Student: The target is the archaeal methylated-DNA-[protein]-cysteine S-methyltransferase DNA binding domain-containing protein: MKHKTQFERDVLVATYRIPKGKLSTYKRIAMKIGRPKAYRAVANALHKNPLWPIIPCHRVVSSDGSFSGPKKGANARRNSLEKEGIPIIDGKAKITSQTLF

The starting antibody Fv, with heavy (HC) and light (LC) chains each numbered sequentially, is: VH: QVQLVQSGAEVKKPGASVKVSCKGSGYNFEFHDMHWVRQAPGQRLEWIGEIEILISEAYYNQKFKGRVTLTVDISASTAYMELSSLRSEDTAVYYCAREGLDSDPLWGTLVWGQGTLVTVSS VL: DVVMTQSPLSLPVTPGEPASISCRSSQSLVDYTGYNDLNWYLQKPGQSPQLLIYGASNRASGVPDRFSGSGSGTDFTLKISRVEAEDVGVYYCMQSFHVPLTFGQGTKVEIK

Here is the predicted structure of the unmutated complex.
């Protein structure tokens, strides 16, 4: 993380805190770091995550529960999240108040 | 096509409450945040707050915190804004506005309802 | 709160002439990727606001190419290369980078 901006570090730290069995959204990560509308920038920072799975970017989804990006990577993230106990319905993560971090 | 249809104009006395409804259609209602914005005569557009519909979690402009409540009925595809302890300066047109998804190049942009005039007569 | 300042507040134009509207924010709206969370809306008479420009410079679907946006950070400009009668209304800039979301005062464009 030495070559990351403070914004990028804040995103990665906030993502690190998401427990197994929970998930978040780009919007919520943006809110937690005090930049509540920086969704695009959060997604970009997580795309560049060099520390997966220690920094569990697979636990961050779009606001509708979708997994974006190339099919292989999206399937891997979906499978990882499902194995952690998040229901997958019609290819999307089910977001509830109990699972949303 | 995205459509937001709001409830009709209201006339209220100071100290009363008003509840404005906003019915969304033409999109997946529960996946898009709903914002509320108002414009008093001769004043700026003013953001009231937003509700994350899927989990019914609201975030308020501090100016309105304590007087405004944002709620949703997902089965009816309808969002509500309730403003209490009305004053004459609350006379305004109230808009609901749907935010784009983060999977959309238009995320963070708003699609607006037709507006609801609320008049608070003193 | 981030203060959004538009100039001018009133803009009478002759049809066919260019128009330019300035929007200045009290805080930067650019993220580390270079994206600016600054949008322009047009409220035509009797209508609700409609999106014209998002991300400072991107035209929304169906917006004529006579509309263009530019700027970064704190200084932004909306230009209409040749004003038409249908362009009358109030133009607002809105920042969505900071909470609360805030709007400029509006610029009323009208035919003189």
């Amino acid at each position: 993380m030495k070559h990351k901006t403070q914004f990028e570090r804040d995103v990665l730290v906030a993502t690190y805190r998401i427990p197994k069995g929970k998930l978040s959204t780009y919007k919520r990560i943006a809110m937690k770091i005090g930049r509540p509308k920086a969704y695009r920038a959060v997604a970009n920072a997580l795309h560049k995550n060099p520390l997966w799975p220690i920094i569990p970017c697979h636990r961050v989804v779009s606001s509708d529960g979708s997994f974006s990006g190339p099919k292989k990577g999206a399937n891997a993230r979906r499978n990882s999240l499902e194995k952690e106990g998040i229901p997958i319905i019609d290819g999307k993560a089910k977001i509830t108040s109990q699972t949303l971090f | 096509q995205v459509q937001l249809v709001q409830s009709g104009a209201e006339v209220k006395k100071p100290g009363a409450s008003v509840k404005v409804s906003c019915k969304g259609s033409g999109y997946n209602f529960e996946f898009h945040d709903m914002h509320w914005v108002r414009q008093a005569p001769g004043q700026r557009l003013e953001w009231i707050g937003e509700i994350e519909i899927l989990i019914s979690e609201a975030y308020y402009n501090q100016k309105f915190k304590g007087r405004v409540t944002l709620t949703v009925d997902i089965s009816a595809s309808t969002a509500y804004m309730e403003l209490s302890s009305l004053r004459s300066e609350d006379t305004a047109v109230y808009y609901c506005a749907r935010e784009g998804l983060d999977s959309d190049p238009l995320w963070g942009t708003l699609v607006w309802g037709q507006g609801t005039l609320v008049t608070v007569s003193s | 709160d981030v203060v959004m300042t538009q100039s001018p507040l009133s803009l009478p134009v002759t049809p066919g002439e260019p128009a330019s509207i300035s929007c200045r924010s009290s805080q930067s709206l650019v993220d580390y990727t270079g994206y600016n969370d600054l949008n322009w809306y047009l409220q035509k008479p009797g209508q609700s606001p409609q999106l014209l420009i998002y991300g400072a410079s991107n035209r929304a679907s169906g917006v004529p190419d006579r509309f263009s946006g530019s700027g970064s950070g704190t200084d932004f400009t909306l230009k209409i290369s040749r004003v038409e009668a249908e362009d009358v209304g109030v133009y607002y800039c809105m920042q969505s980078f900071h909470v609360p979301l805030t709007f400029g005062q509006g610029t009323k464009v009208e035919i003189k």

Tutor: Every structure and effect on binding here is computed from a prediction model's assessment of the interface, not measured.

Student: The first trial is LC L101W. Leu101 rests against target Lys37. What happens?

Tutor: The variant ranks far lower, and the model cannot place it reliably. Tryptophan may be too bulky for this spot in CDR-L3.

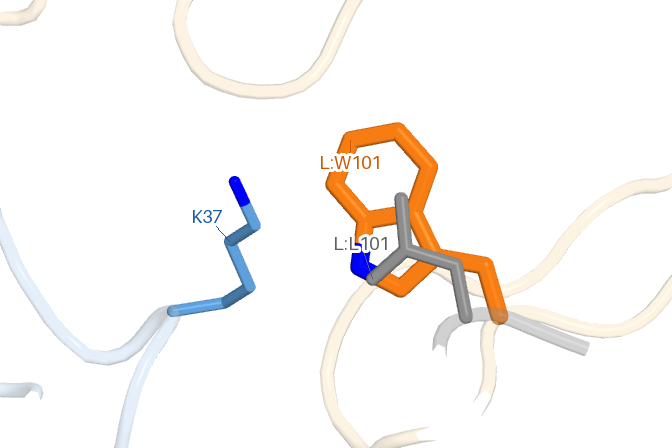
LC L101W beside target Lys37, with the old side chain gray, the new one orange and target residues blue. Throughout, dashed lines are the polar contacts of just the one model drawn; a bond that most other predictions lack is treated as absent in the text.

Student: What about HC E99V? Glu99, in CDR-H3, forms salt bridges with target Lys27 and Lys37 and a hydrogen bond with target Tyr39.

Tutor: That is expected to hurt. No dependable pose emerges, but valine offers neither charge pairing nor side-chain hydrogen bonding, which probably matters here.

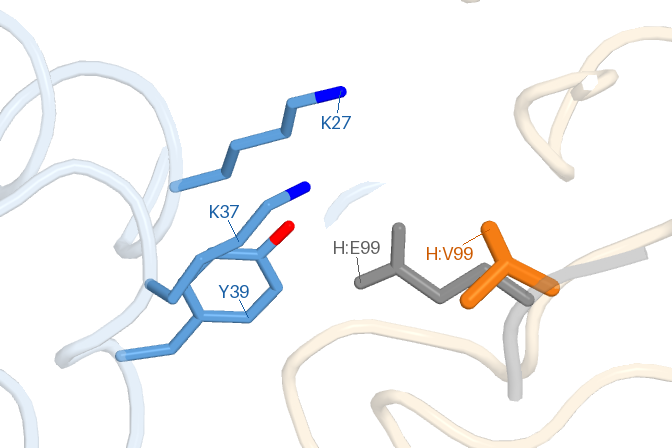
HC E99V with target Lys27, Lys37 and Tyr39.

Student: In HC P105Y + LC D31L, the proline only grazes target Arg40, while the aspartate lies against target Ala41. How does the pair fare?

Tutor: It is much less likely to bind, by the model. The structure is uncertain, so lost loop stiffness and lost charge both remain possible causes.

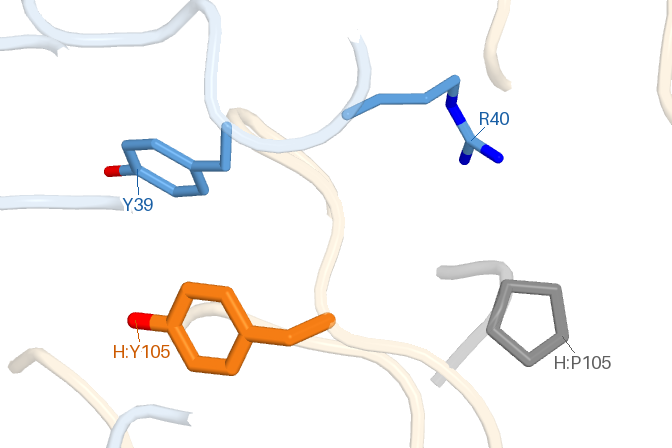
HC P105Y laid onto the earlier design's pose, near target Tyr39 and Arg40.

Student: And LC V99W? Val99, in CDR-L3, touches target Pro36.

Tutor: It ranks higher and becomes the current lead. Tryptophan keeps target Pro36 and reaches target Met31, so its broad ring plausibly covers more nonpolar surface. HC Glu52 also gains contact with that methionine, while LC Leu101 leaves target Lys37.

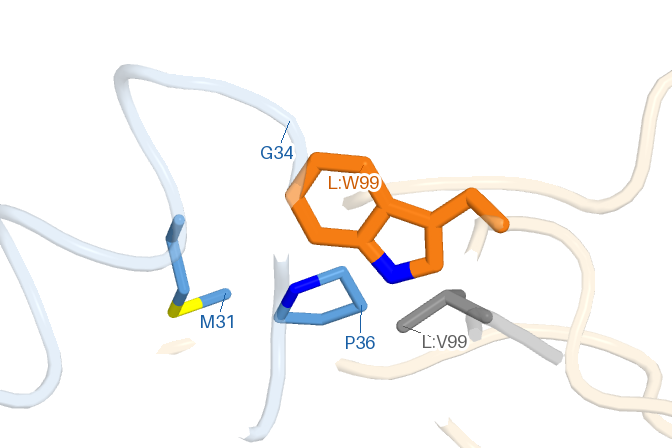
LC V99W with target Met31, Gly34 and Pro36.

Student: HC Leu54, in CDR-H2, sits against target Ile95, Thr96 and Ser97. What does L54N do?

Tutor: It is predicted to be very damaging, and leaves no trustworthy pose. Polar asparagine is presumably a poor substitute for leucine against the hydrophobic target Ile95.

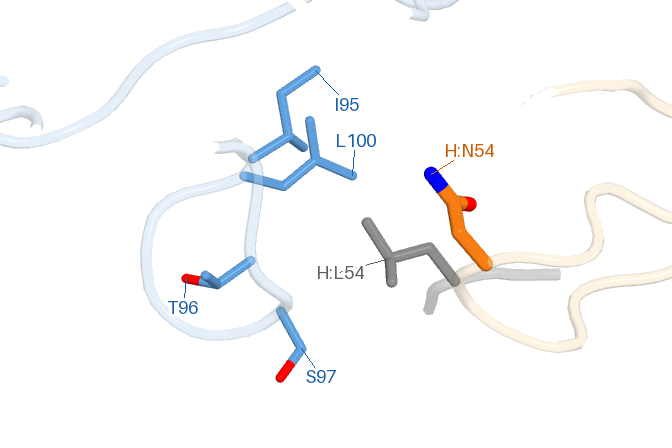
HC L54N with target Ile95, Thr96, Ser97 and Leu100.

Student: LC D37L replaces a CDR-L1 aspartate that forms a salt bridge with target Arg35. What follows?

Tutor: This is predicted to be advantageous, and joins LC Trp99 in the current lead. Leucine settles against target Lys37 and Ala38, and LC Ser96 gains a backbone hydrogen bond with that lysine. The closer fit seems to outweigh the lost salt bridge.

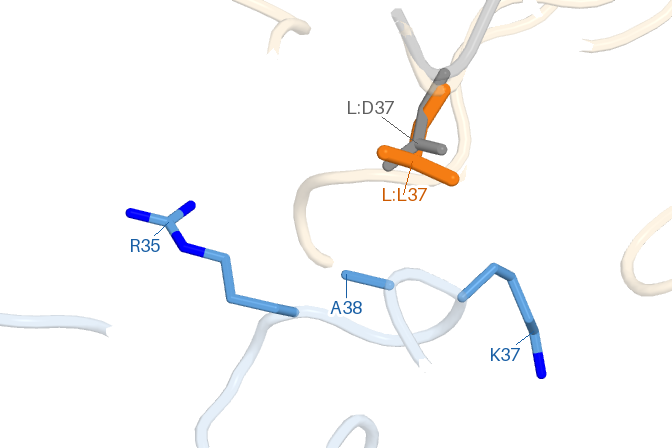
LC D37L with target Arg35, Lys37 and Ala38.

Student: How about HC D33S + LC T33D? The aspartate pairs with target Lys27, and the threonine touches target Ala41 and Asn44.

Tutor: The pair is inferior by the score. HC Ser33 hardly reaches the lysine. LC Asp33 hydrogen-bonds to target Asn44, but LC Tyr32 loses its bonds to target Asn44 and Ala45. Either change could be responsible.

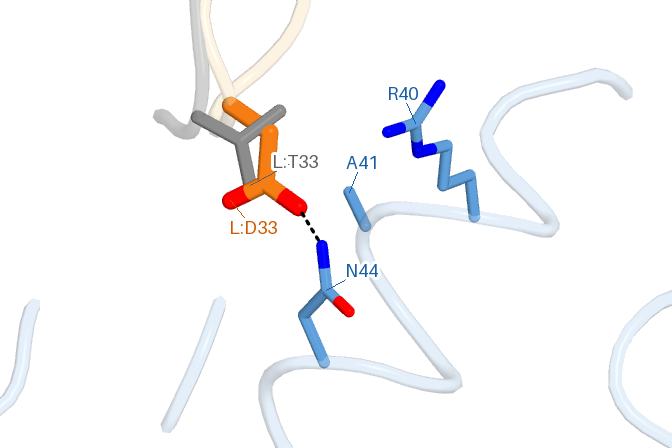
LC T33D with target Arg40, Ala41 and Asn44.

Student: In the current lead, LC Trp99 covers target Met31, Gly34 and Pro36. What about W99Q?

Tutor: It ranks far lower. Glutamine retains only the proline contact, supporting the idea that this patch suits a broad, largely nonpolar ring.

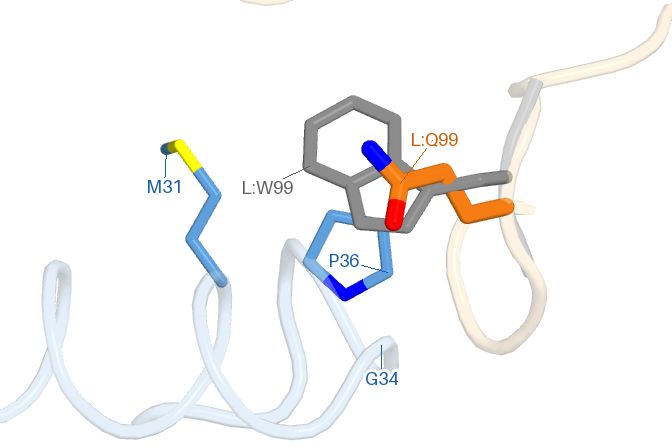
LC W99Q with target Met31, Gly34 and Pro36.

Student: HC Glu99 now lies along target Lys37 and pairs with its charge. How does E99Y do?

Tutor: By the model, binding is much less likely, and the pose is unresolved. Both valine and tyrosine fall short here, suggesting that the negative charge matters.

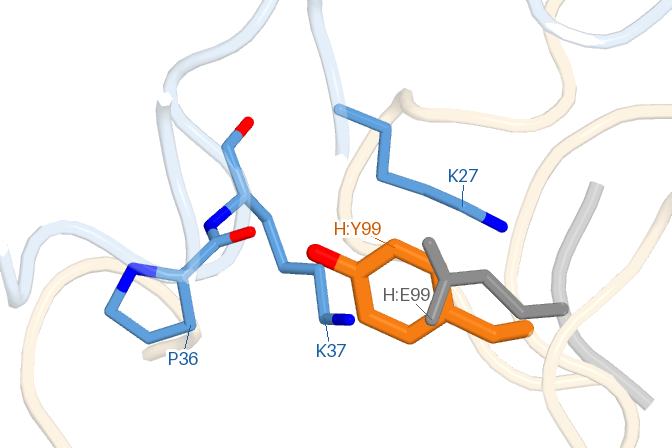
HC E99Y laid onto the earlier design's pose, with target Lys27, Pro36 and Lys37.

Student: Consider LC L37D + F97N. Leu37 contacts target Lys37 and Ala38, and Phe97 contacts target Arg35 and Ala38.

Tutor: Together they are expected to hurt badly. Aspartate only brushes the lysine, and asparagine hydrogen-bonds to target Arg35 while LC His98 stops doing so. Lost packing is a likely cause, though the share due to F97N is unknown.

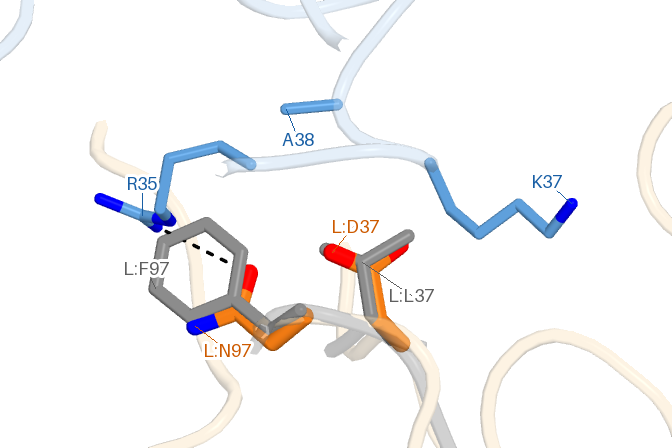
LC L37D + F97N with target Arg35, Lys37 and Ala38.

Student: What if that leucine on target Lys37 and Ala38 changes alone, as LC L37T?

Tutor: The result is far inferior by the score. Threonine scarcely meets the lysine, and LC Tyr32 loses its hydrogen bond to target Asn44. Like aspartate, threonine seems too short and polar to fill the space.

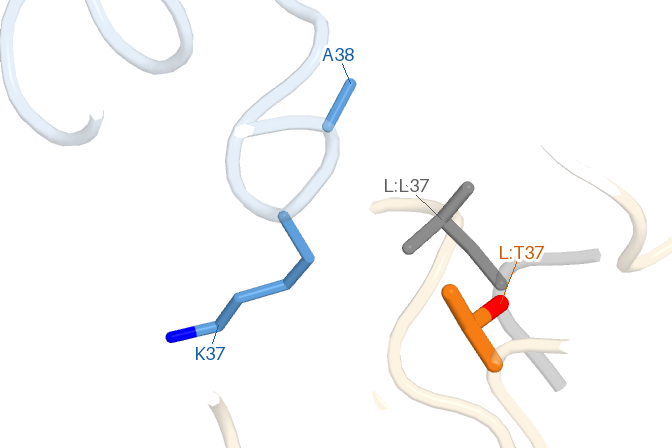
LC L37T with target Lys37 and Ala38.

Student: LC Ser96 touches target Lys37, and their backbones share a hydrogen bond. What does S96M do?

Tutor: It is predicted to be tolerated, ranking about level, so the current lead stays. Methionine keeps both interactions, probably because a backbone bond depends little on the side chain.

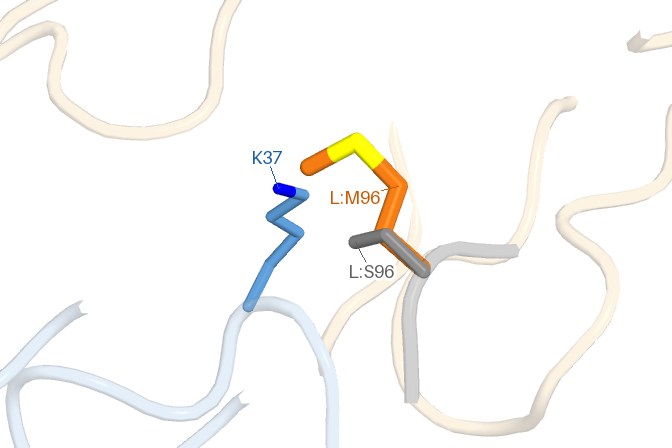
LC S96M with target Lys37.

Student: Next is HC E50R + D102Q. Glu50 touches target Met31 and pairs with target Lys37. Asp102 contacts target Tyr39, Ser62 and Ser63, hydrogen-bonding to the last.

Tutor: This is predicted to be severely damaging, with no reliable placement. Arginine might repel the lysine, and glutamine might disturb the hydrogen bonds, but their effects cannot be separated.

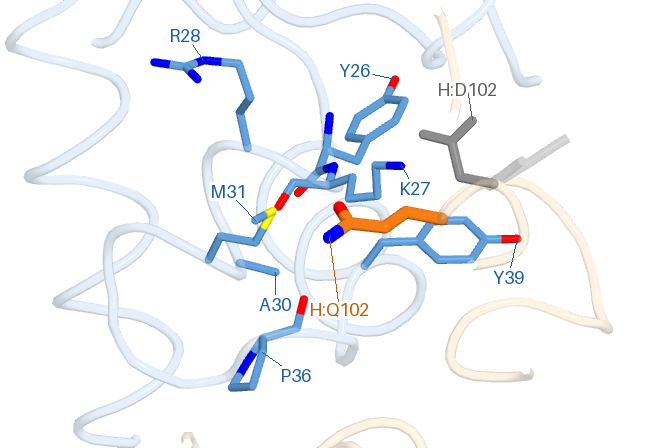
HC D102Q laid onto the earlier design's pose, with target residues including Tyr26, Lys27 and Tyr39.

Student: And LC D31E + L37P? Asp31 meets target Ala41, while Leu37 meets target Lys37 and Ala38.

Tutor: That variant ranks much lower. Glutamate only skims target Lys37 through Ala41, and proline makes no lasting contact. Losing leucine fits the earlier pattern, although the longer acid may also contribute.

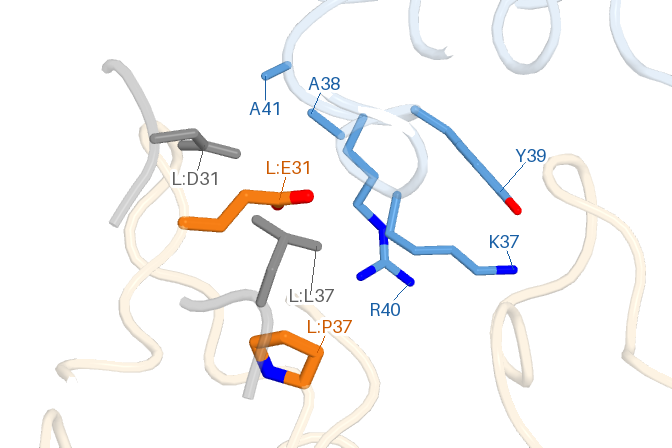
LC D31E + L37P with target Lys37 through Ala41.

Student: HC E52D + D102E keeps both charges. Glu52 pairs with target Arg28, and Asp102 contacts target Tyr39, Ser62 and Ser63. What is the result?

Tutor: It is far less likely to bind, by the model. Asp52 switches its salt bridge to target Lys27, while Glu102 keeps the old partners and adds target Tyr26 and Lys27. Side-chain length seems to matter beyond charge, though the contacts do not clearly explain so large a drop.

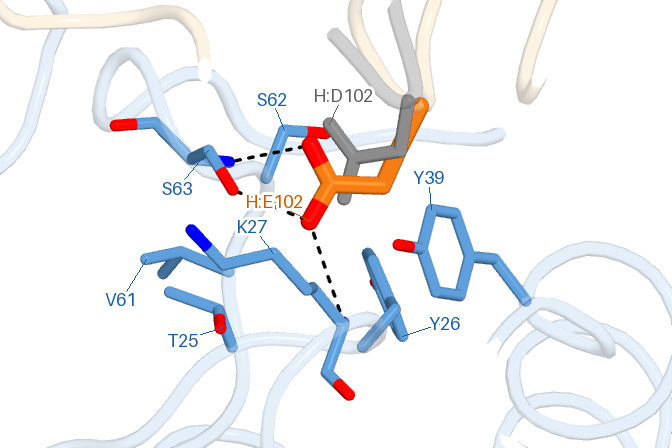
HC D102E with target residues including Tyr26, Lys27, Tyr39, Ser62 and Ser63.

Student: What about HC W107G + LC S96Q? The tryptophan lies against target Tyr39 and Arg40, and the serine has its backbone bond with target Lys37.

Tutor: The pair is superior by the score and becomes the current lead. Glycine barely reaches target Tyr39, glutamine preserves the backbone bond, and HC Glu52 and Asp102 gain contacts with target Lys27. Removing bulk may let CDR-H3 settle differently, but neither change can be credited alone.

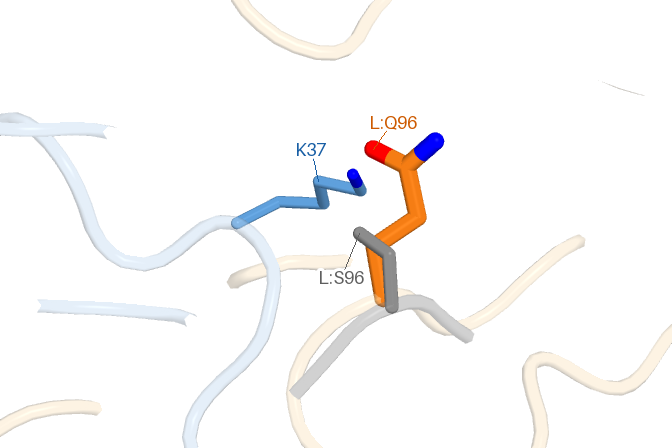
LC S96Q with target Lys37.

Student: HC Glu50 still touches target Met31 and pairs with target Lys37. How does E50Y compare?

Tutor: It is expected to hurt. Tyrosine makes only glancing contact with either residue, and LC Trp99 loses target Met31. The missing salt bridge and disturbed packing are plausible reasons.

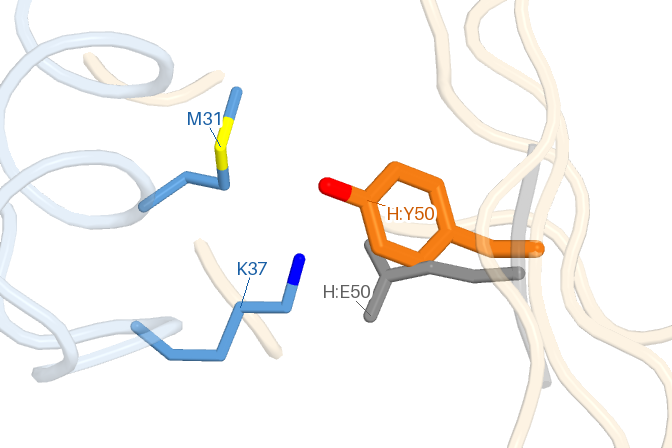
HC E50Y with target Met31 and Lys37.

Student: In HC F31W + LC W99Y, the phenylalanine touches target Asp64, and the tryptophan covers target Met31, Gly34 and Pro36. What happens?

Tutor: It ranks about the same, and the current lead stays. LC Tyr99 covers the same patch, suggesting that another aromatic ring can serve. HC Trp31 adds contact with target Ser63 and a backbone hydrogen bond to target Lys27, without a net gain for the pair.

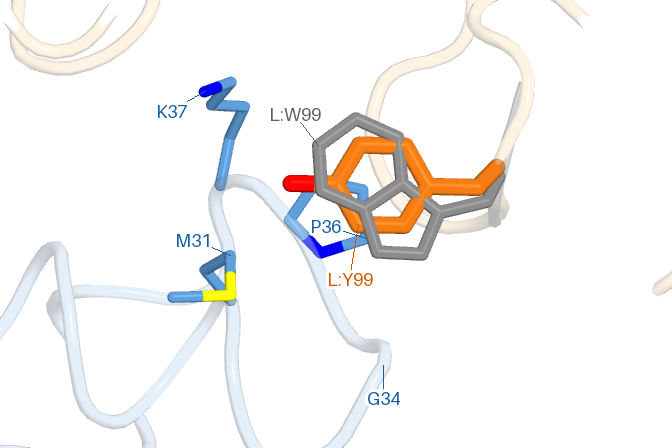
LC W99Y with target Met31, Gly34, Pro36 and Lys37.

Student: Which design ranks highest overall?

Tutor: The one carrying HC W107G + LC D37L + LC S96Q + LC V99W. It ranks far above the start and has a confidently predicted interface: VH: QVQLVQSGAEVKKPGASVKVSCKGSGYNFEFHDMHWVRQAPGQRLEWIGEIEILISEAYYNQKFKGRVTLTVDISASTAYMELSSLRSEDTAVYYCAREGLDSDPLGGTLVWGQGTLVTVSS VL: DVVMTQSPLSLPVTPGEPASISCRSSQSLVDYTGYNLLNWYLQKPGQSPQLLIYGASNRASGVPDRFSGSGSGTDFTLKISRVEAEDVGVYYCMQQFHWPLTFGQGTKVEIK

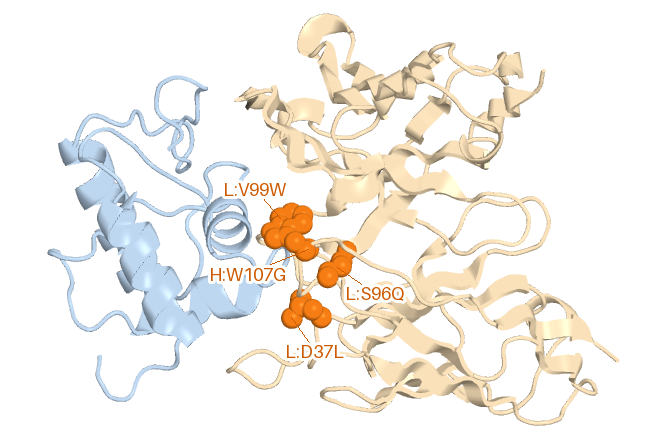
The whole final complex, with the target pale blue, the binder pale orange and side chains that differ from the start as orange spheres.

Student: So what does this target want from a binder?

Tutor: The predictions favor acids facing its basic residues: HC Asp33 at target Lys27, HC Glu52 and Glu57 at target Arg28, and HC Glu50 and Glu99 at target Lys37. They also favor nonpolar packing, with an aromatic ring at LC 99 over target Met31 and Pro36, leucine at LC 37 against target Lys37, and leucine at HC 54 against target Ile95.

The highest-ranked design also keeps LC Phe97 on target Arg35, and hydrogen bonds from LC Tyr32 to target Asn44 and from HC Asp102 to target Ser63. LC 96 bonds through its backbone and accepts several side chains, and HC 107 can be glycine, at least alongside LC Gln96.

The predictions argue against removing the acids at HC 50 and 99, putting small polar residues in place of those leucines, or using glutamine at LC 99 or tryptophan at LC 101. Even changes that preserve charge or add contacts can rank lower, so each side chain's reach deserves as much attention as its chemistry.